# A nanobody against a death-on-curing family toxin

The nanobody covered a largely helical surface of its target, a death-on-curing family toxin from a type II toxin-antitoxin system of uncultured *Fretibacterium* sp. There, leucines and isoleucines formed a hydrophobic patch bordered by many acidic side chains.

Target sequence: MSSQGIEWLDEEAILDAVLLLQEQYAGDPIGIINLNPIGYVANLAAVSHYYGSDILALAAVIGRSIIQGHPLQDGNKRLGILLMTLFLSENGLRLQASEKEIAETALSLARGTLDFNGLRSWLEAHTCREKIFSEEEG

Starting nanobody: QVQLVESGGGLVQPGRSLRLSCAASGYIKGRFVMAWYRQAPGKQRELVASITSRGSTNYADSVKGRFTISRDNGKNTVYLQMNSLKPEDTAVYYCNVGFPFYWGQGTQVTVSS

Folding the sequences together gives this model.
């Protein structure tokens, strides 16, 4: 337990994710066309009290904010997925789903057929939590 | 473009050790989770071990206590030390960065008498 708080994504982490995706896009440019969703995710700590310490809810906020907020000209679903998985991993969780299941879920979110509660439930069903030595189990 | 190159696979006897390496190139500044997955014939690819940029690790139950993941300074190389190898560890081992996106070509590990 080296940390007792949430490990947040800062703006640098988000921009590094954009640049990583740019390396993947051989012919299509990735351009930031709206900084607002990026700024919101980068400052999520300031509004985190609405979600408590619910890591899955925070991951869902990150994914939805990016996928539906469209900060990029192209690649928003991939950016949202990448940032969700990074956030989960930094907070002791790992997404466990096939690439197809992840893509279908992101698409449903982008289309609006999956809402926030649905995304959180999907994440709960598809994440692995690392077991932690806790005095609560004593 | 991001490229991941695995090395260190091979044929070994049960109980022996191997060390896998994965060198990542391109724009990977060490922020991203690096992981090893494996896939045996006829099976789905499964997570073996992962390590965050801050050094936090996670392991599949089947390898816990036998395998150790590590990454070096600069965070462009990840290693998997595989001790006490069993025939059930036979698989192609893949390096991954930023699940589900970036994968290496894989290196074969075969554990057989």
């Amino acid at each position: 337990m080296s940390s007792q708080g949430i490990e947040w994504l800062d703006e640098e982490a988000i921009l590094d994710a954009v640049l990583l995706l740019q390396e993947q896009y051989a012919g299509d440019p990735i351009g930031i066309i709206n900084l607002n969703p990026i700024g919101y995710v980068a400052n999520l700590a300031a509004v985190s009290h609405y979600y408590g310490s619910d890591i899955l809810a925070l991951a869902a906020v990150i994914g939805r904010s990016i996928i539906q907020g469209h900060p990029l000209q192209d690649g928003n679903k991939r950016l949202g997925i990448l940032l969700m998985t990074l956030f989960l991993s930094e907070n002791g969780l790992r997404l466990q789903a096939s690439e197809k299941e992840i893509a279908e879920t992101a698409l449903s979110l982008a289309r609006g057929t999956l809402d926030f509660n649905g995304l959180r439930s999907w994440l709960e069903a598809h994440t692995c939590r690392e077991k932690i030595f806790s005095e609560e189990e004593g | 473009q991001v490229q991941l190159v695995e090395s260190g696979g091979g044929l070994v006897q049960p109980g022996r050790s191997l060390r896998l390496s994965c060198a990542a190139s391109g724009y990977i500044k060490g922020r991203f989770v690096m992981a090893w997955y494996r896939q045996a014939p006829g099976k789905q690819r499964e997570l073996v071990a992962s390590i965050t940029s801050r050094g936090s690790t996670n392991y599949a139950d089947s390898v816990k206590g036998r395998f150790t993941i590590s990454r070096d300074n600069g965070k462009n190389t990840v290693y998997l030390q595989m001790n006490s190898l069993k025939p059930e560890d036979t698989a192609v081992y893949y390096c991954n960065v930023g699940f589900p996106f970036y994968w290496g070509q894989g290196t074969q590990v075969t554990v057989s008498s």

All structures and binding effects described here were computed, and none was measured. Numbering runs sequentially along each chain. Target residues are labelled as such, and all others belong to the nanobody.

Initially, Phe32 in the CDR1 loop and residues 99 to 102 in CDR3 covered the hydrophobic patch, while Arg31, Arg45 and Arg54 formed salt bridges with the acidic border. Each mutant was compared with the baseline, the best design up to that point.

## Tyr27→Leu and Arg54→Tyr

This mutant underperformed the starting design in silico. In CDR1, leucine could not keep Tyr27's hydrogen bond to target Asp16. In CDR2, tyrosine replaced salt bridges to target Glu7 and Glu90 with a hydrogen bond to the latter. Weaker charge pairing may have contributed, although the pose also shifted.

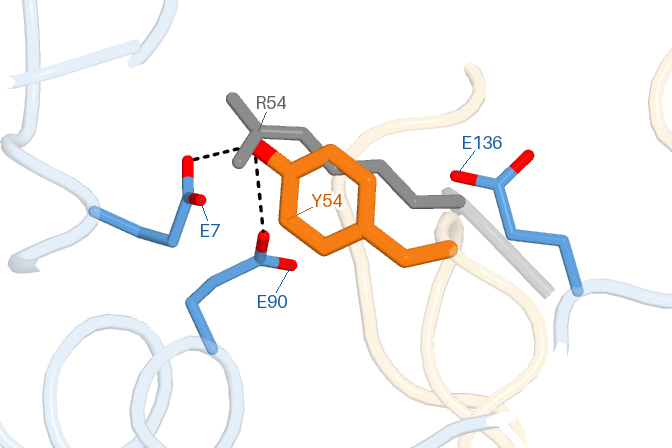
Arg54→Tyr beside target Glu7 and Glu90, with the old side chain gray, the new one orange and target residues blue. Dashes in these pictures mark polar contacts in a single prediction; some don't hold up in repeat predictions, and the text doesn't count them.

## Phe32→His and Gly98→Leu

Together these mutations underperformed badly in silico, leaving no reliable binding pose. Phe32 had rested against target Asp16, Ala17, Leu20, Leu82 and Leu86, while CDR3's Gly98 grazed target Leu82. Histidine may have been too polar for this patch, or leucine too bulky for glycine's place.

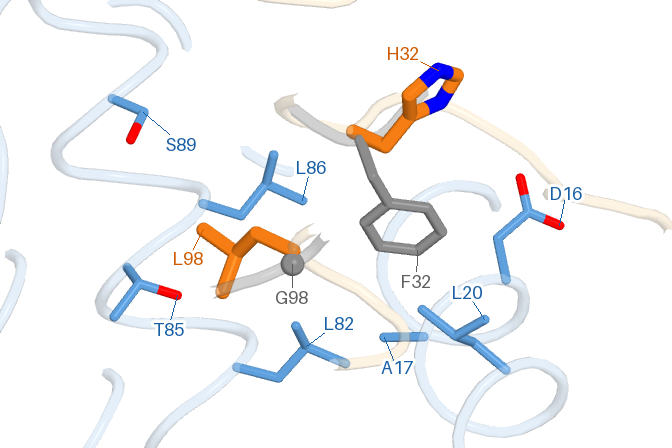
Phe32→His and Gly98→Leu, overlaid on the baseline pose near target Leu20, Leu82 and Leu86.

## Phe32→Tyr and Thr52→Ser

Though chemically conservative, this pair also underperformed heavily in silico and could not be placed with confidence. Thr52 in CDR2 had only brushed target Ser89, so suspicion fell on the new hydroxyl at position 32, which would be costly to bury among leucines.

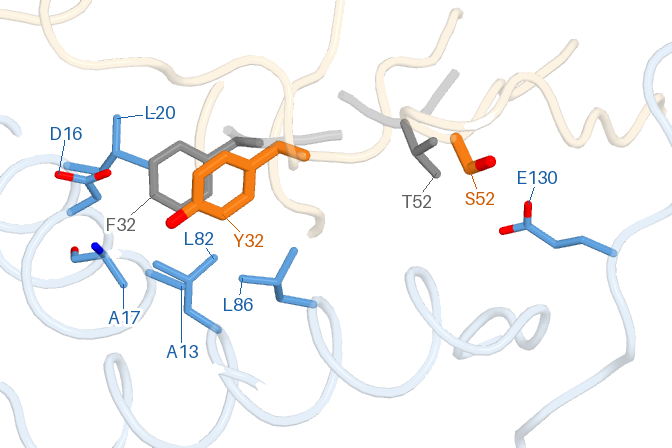
Phe32→Tyr and Thr52→Ser with target Asp16, Leu20, Leu86 and Glu130.

## Gly26→Tyr and Pro100→Trp

The mutant underperformed by a wide margin in silico, and its pose was uncertain. Gly26 in CDR1 had skimmed target Glu23, while Pro100 had nestled against target Ile81, Glu99 and Ile102. Either large ring could have crowded the interface or reshaped its loop.

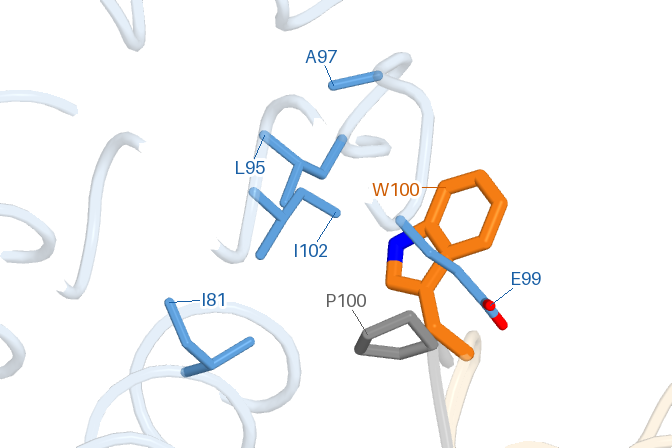
Pro100→Trp beside target Ile81, Glu99 and Ile102.

## Tyr27→Lys and Phe101→Tyr

These mutations roughly matched the baseline in silico and were not kept. Lys27 retained only the contact with target Glu23, and Tyr101 lay against target Arg78 and Ile81 but no longer Leu82. Framework residues Arg45 and Trp103 lost their bonds to target Glu99. The contacts did not explain why these losses cost so little.

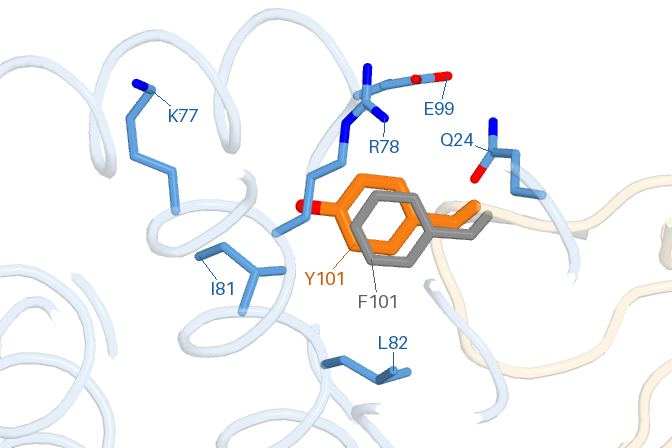
Phe101→Tyr near target Arg78, Ile81 and Leu82.

## Ser53→Tyr and Arg54→Leu

In silico, this CDR2 mutant underperformed severely, with no dependable pose. Ser53 had hydrogen-bonded to target Glu90, and Arg54 had paired with target Glu7 and Glu90. A bulky ring and an uncharged leucine probably suited that acidic edge poorly.

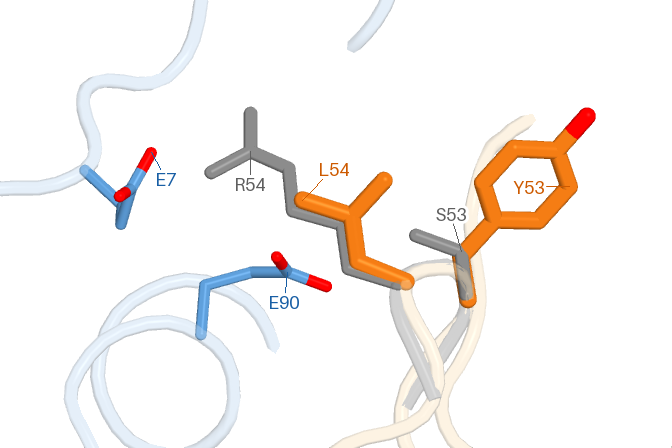
Ser53→Tyr and Arg54→Leu, overlaid on the baseline pose beside target Glu7 and Glu90.

## Tyr27→Asn and Phe101→Tyr

This combination outperformed the starting design in silico and became the baseline. The backbone of Asn27 hydrogen-bonded to target Glu23, and Ile28 gained contact with target Leu20, although Arg45 lost its salt bridge. Tyr101 again met target Arg78 and Ile81. Only position 27 distinguished this from the lysine mutant, so asparagine was the more favorable choice, perhaps because it helped CDR1 settle.

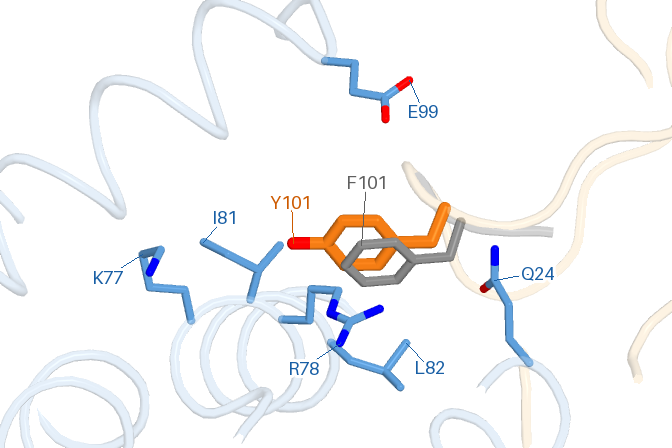
Phe101→Tyr among target Gln24, Arg78, Ile81 and Leu82.

## Lys29→Ile and Ser56→Gln

Against the new baseline, the mutant underperformed in silico. Lys29 in CDR1 had touched target Asp16, whereas isoleucine found no stable partner. Position 56 in CDR2 had none before or after. Arg31 also lost its salt bridge to target Glu12, and Phe32 its contact with target Leu82, suggesting a wider disturbance of CDR1.

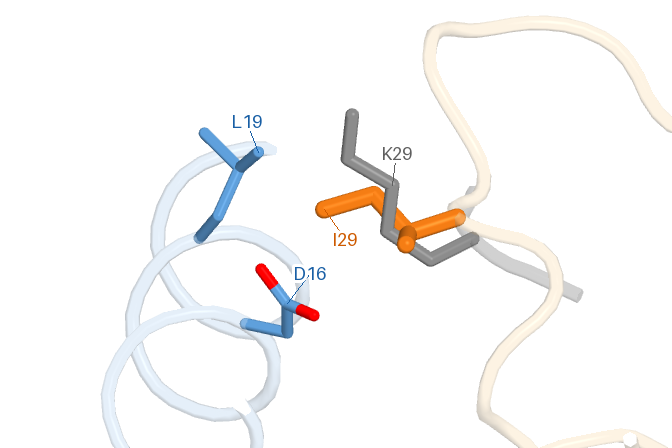
Lys29→Ile near target Asp16 and Leu19.

## Ser50→Asn and Gly98→Ala

The pair performed about level with the baseline in silico and was set aside. In CDR2, Asn50 brushed target Arg94 as well as Glu130, which serine had already grazed. Ala98 added a faint contact with target Leu20. Tyr101 gained a hydrogen bond to the backbone of target Arg78 and packing against target Leu82, without a net predicted benefit.

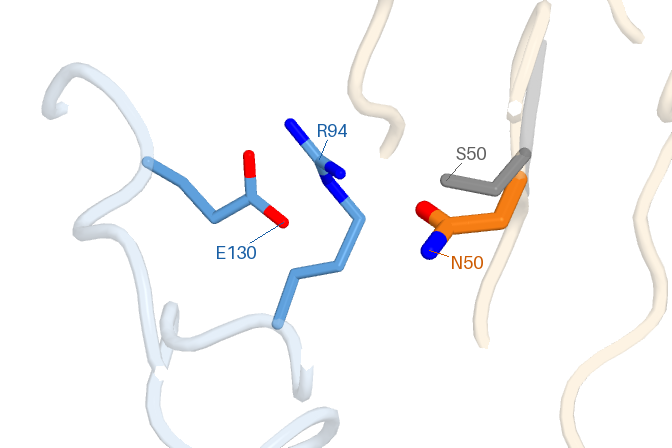
Ser50→Asn beside target Arg94 and Glu130.

## Thr57→Trp and Tyr101→His

These substitutions underperformed sharply in silico and yielded no trustworthy pose. Thr57 in CDR2 had scarcely reached target Phe133, while Tyr101 had leaned on target Arg78 and Ile81. Tryptophan's bulk or histidine's smaller, more polar ring could have been responsible.

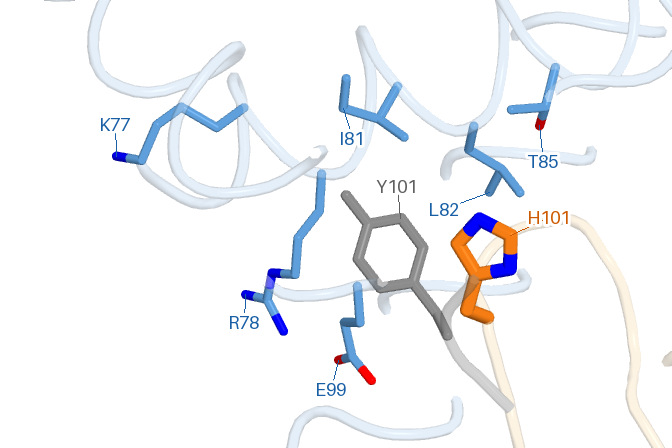
Tyr101→His, overlaid on the baseline pose near target Arg78, Ile81 and Leu82.

## Arg31→Asn and Tyr101→Lys

This mutant, too, greatly underperformed in silico, and its placement was unresolved. Neutral asparagine could not reproduce Arg31's salt bridges to target Glu12 and Asp16. Lysine removed an aromatic ring and would have brought positive charge near target Arg78. Either change might have been enough.

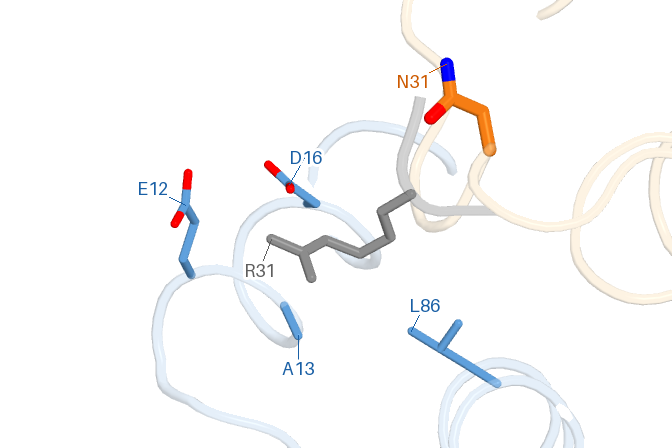
Arg31→Asn, overlaid on the baseline pose beside target Glu12 and Asp16.

## Gly98→Ala and Tyr102→Leu

This CDR3 mutant outperformed the baseline in silico, and both mutations were carried forward. Leu102 kept tyrosine's packing against target Leu20 and Gln24 while giving up its hydrogen bonds. Tyr101 again gained its bond to target Arg78 and contact with target Leu82, plausibly through Ala98. Since alanine had brought no net gain alongside Asn50, leucine probably contributed, though it was never tested alone.

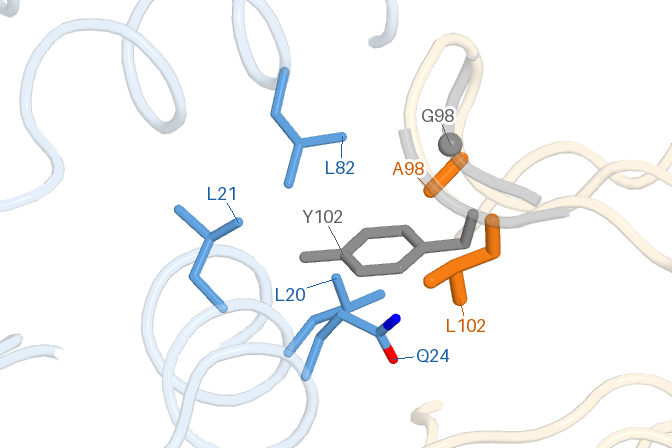
Gly98→Ala and Tyr102→Leu with target Leu20, Gln24 and Leu82.

## Gly26→Pro and Ser56→Gln

In silico, the pair outperformed the baseline and replaced it. Neither residue at position 26 made a lasting contact, and position 56 merely exchanged a light touch on target Phe133 for one on target Ile132. Elsewhere, Val33 met target Ser89, and Thr52 and the Ser53 backbone engaged target Glu90, while Lys29 and Arg31 lost some packing. The benefit seemed indirect, possibly from proline stiffening CDR1.

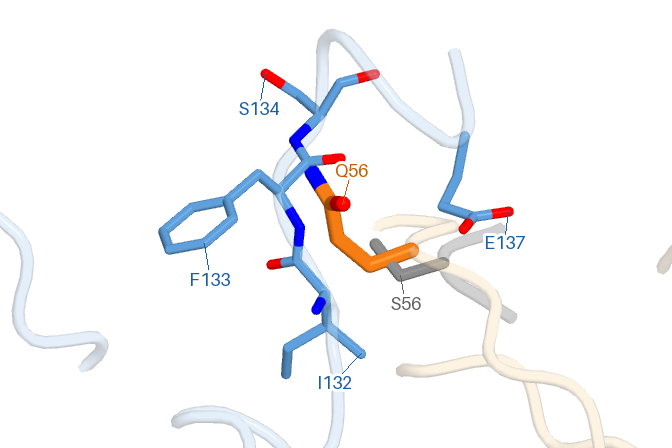
Ser56→Gln near target Ile132, Phe133 and Glu137.

## Ala98→Gln and Phe99→Ser

The resulting mutant underperformed in silico. In a shifted pose, position 98 left target Leu82 for target Ser89 and Arg94. Ser99 hydrogen-bonded to the backbone of target Leu82, but phenylalanine's contact with target Ile102 and backbone bond to target Thr85 disappeared. Polar side chains apparently served this hydrophobic stretch less well.

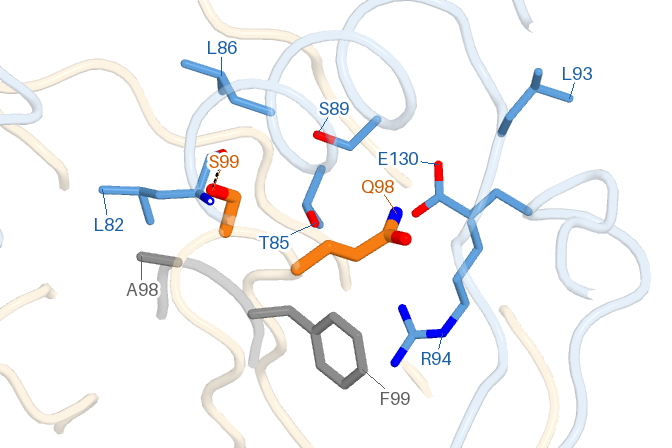
Ala98→Gln and Phe99→Ser among target Leu82, Thr85, Ser89 and Arg94.

## Phe32→Tyr and Ser50→Asp

This mutant underperformed substantially in silico. Asp50 formed a salt bridge with target Arg94, which serine could not, but the pose moved. Position 32 traded target Asp16 and Ala17 for target Leu82 and Leu86, and the recently gained contacts with target Ser89 and Glu90 vanished. Tyrosine at 32 was again a suspect, although its effect was not isolated.

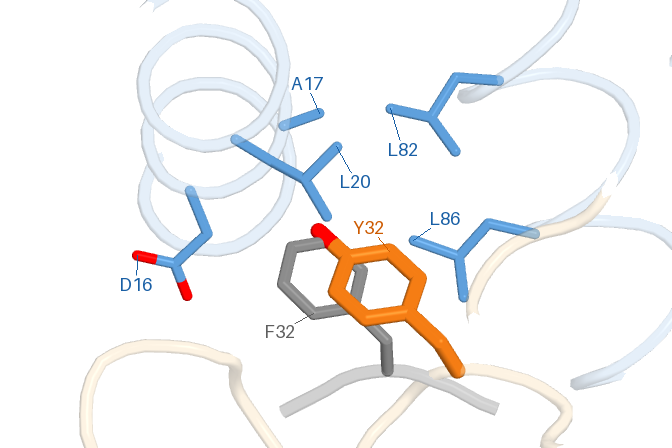
Phe32→Tyr with target Asp16, Ala17, Leu20, Leu82 and Leu86.

## Val33→Pro and Leu102→Tyr

With these mutations, the nanobody strongly underperformed in silico. Pro33 still touched target Ser89, and Tyr102 regained its hydrogen bond to the backbone of target Leu20, but Val2, Ile28 and Thr52 lost contacts. The local changes hardly explained so large a drop, though proline may have strained CDR1.

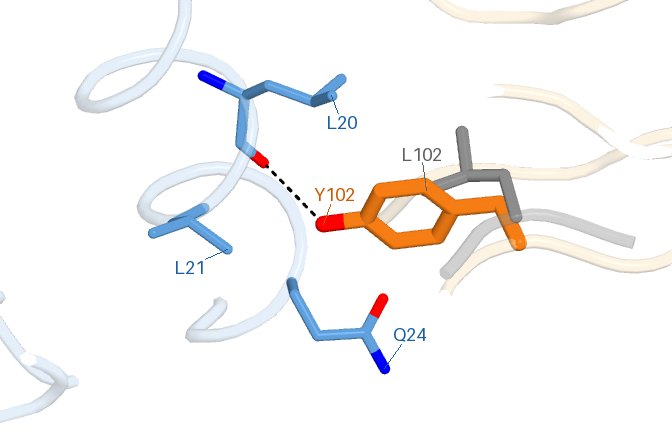
Leu102→Tyr beside target Leu20, Leu21 and Gln24.

## The final design and what the target favored

The best design carried Gly26→Pro, Tyr27→Asn, Ser56→Gln, Gly98→Ala, Phe101→Tyr and Tyr102→Leu. It far outperformed the start in silico, and its interface was predicted with confidence.

Final nanobody: QVQLVESGGGLVQPGRSLRLSCAASPNIKGRFVMAWYRQAPGKQRELVASITSRGQTNYADSVKGRFTISRDNGKNTVYLQMNSLKPEDTAVYYCNVAFPYLWGQGTQVTVSS

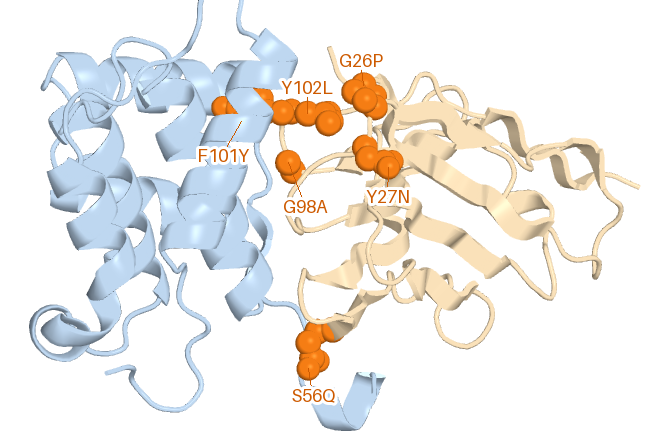
The final complex, with the target pale blue, the nanobody pale orange and mutated side chains as orange spheres.

The predictions favored a hydrophobic center: phenylalanine at 32 against target Ala17 and Leu20, with Ala98, Phe99, Pro100, Tyr101 and Leu102 covering target Leu20, Ile81, Leu82 and Ile102. At the acidic border they favored positive or hydrogen-bonding side chains, notably Lys29 for target Asp16, Ser53 for target Glu90, and Arg54 for target Glu7 and Glu90. Pro26 and Asn27 may have helped through loop shape.

They disfavored mutants that removed positive charge at 29, 31 or 54, made 32 or 99 more polar, put histidine or lysine at 101, added large side chains at 98 or 100, or placed proline at 33. Because mutations came in pairs, these preferences for individual positions remained inferences.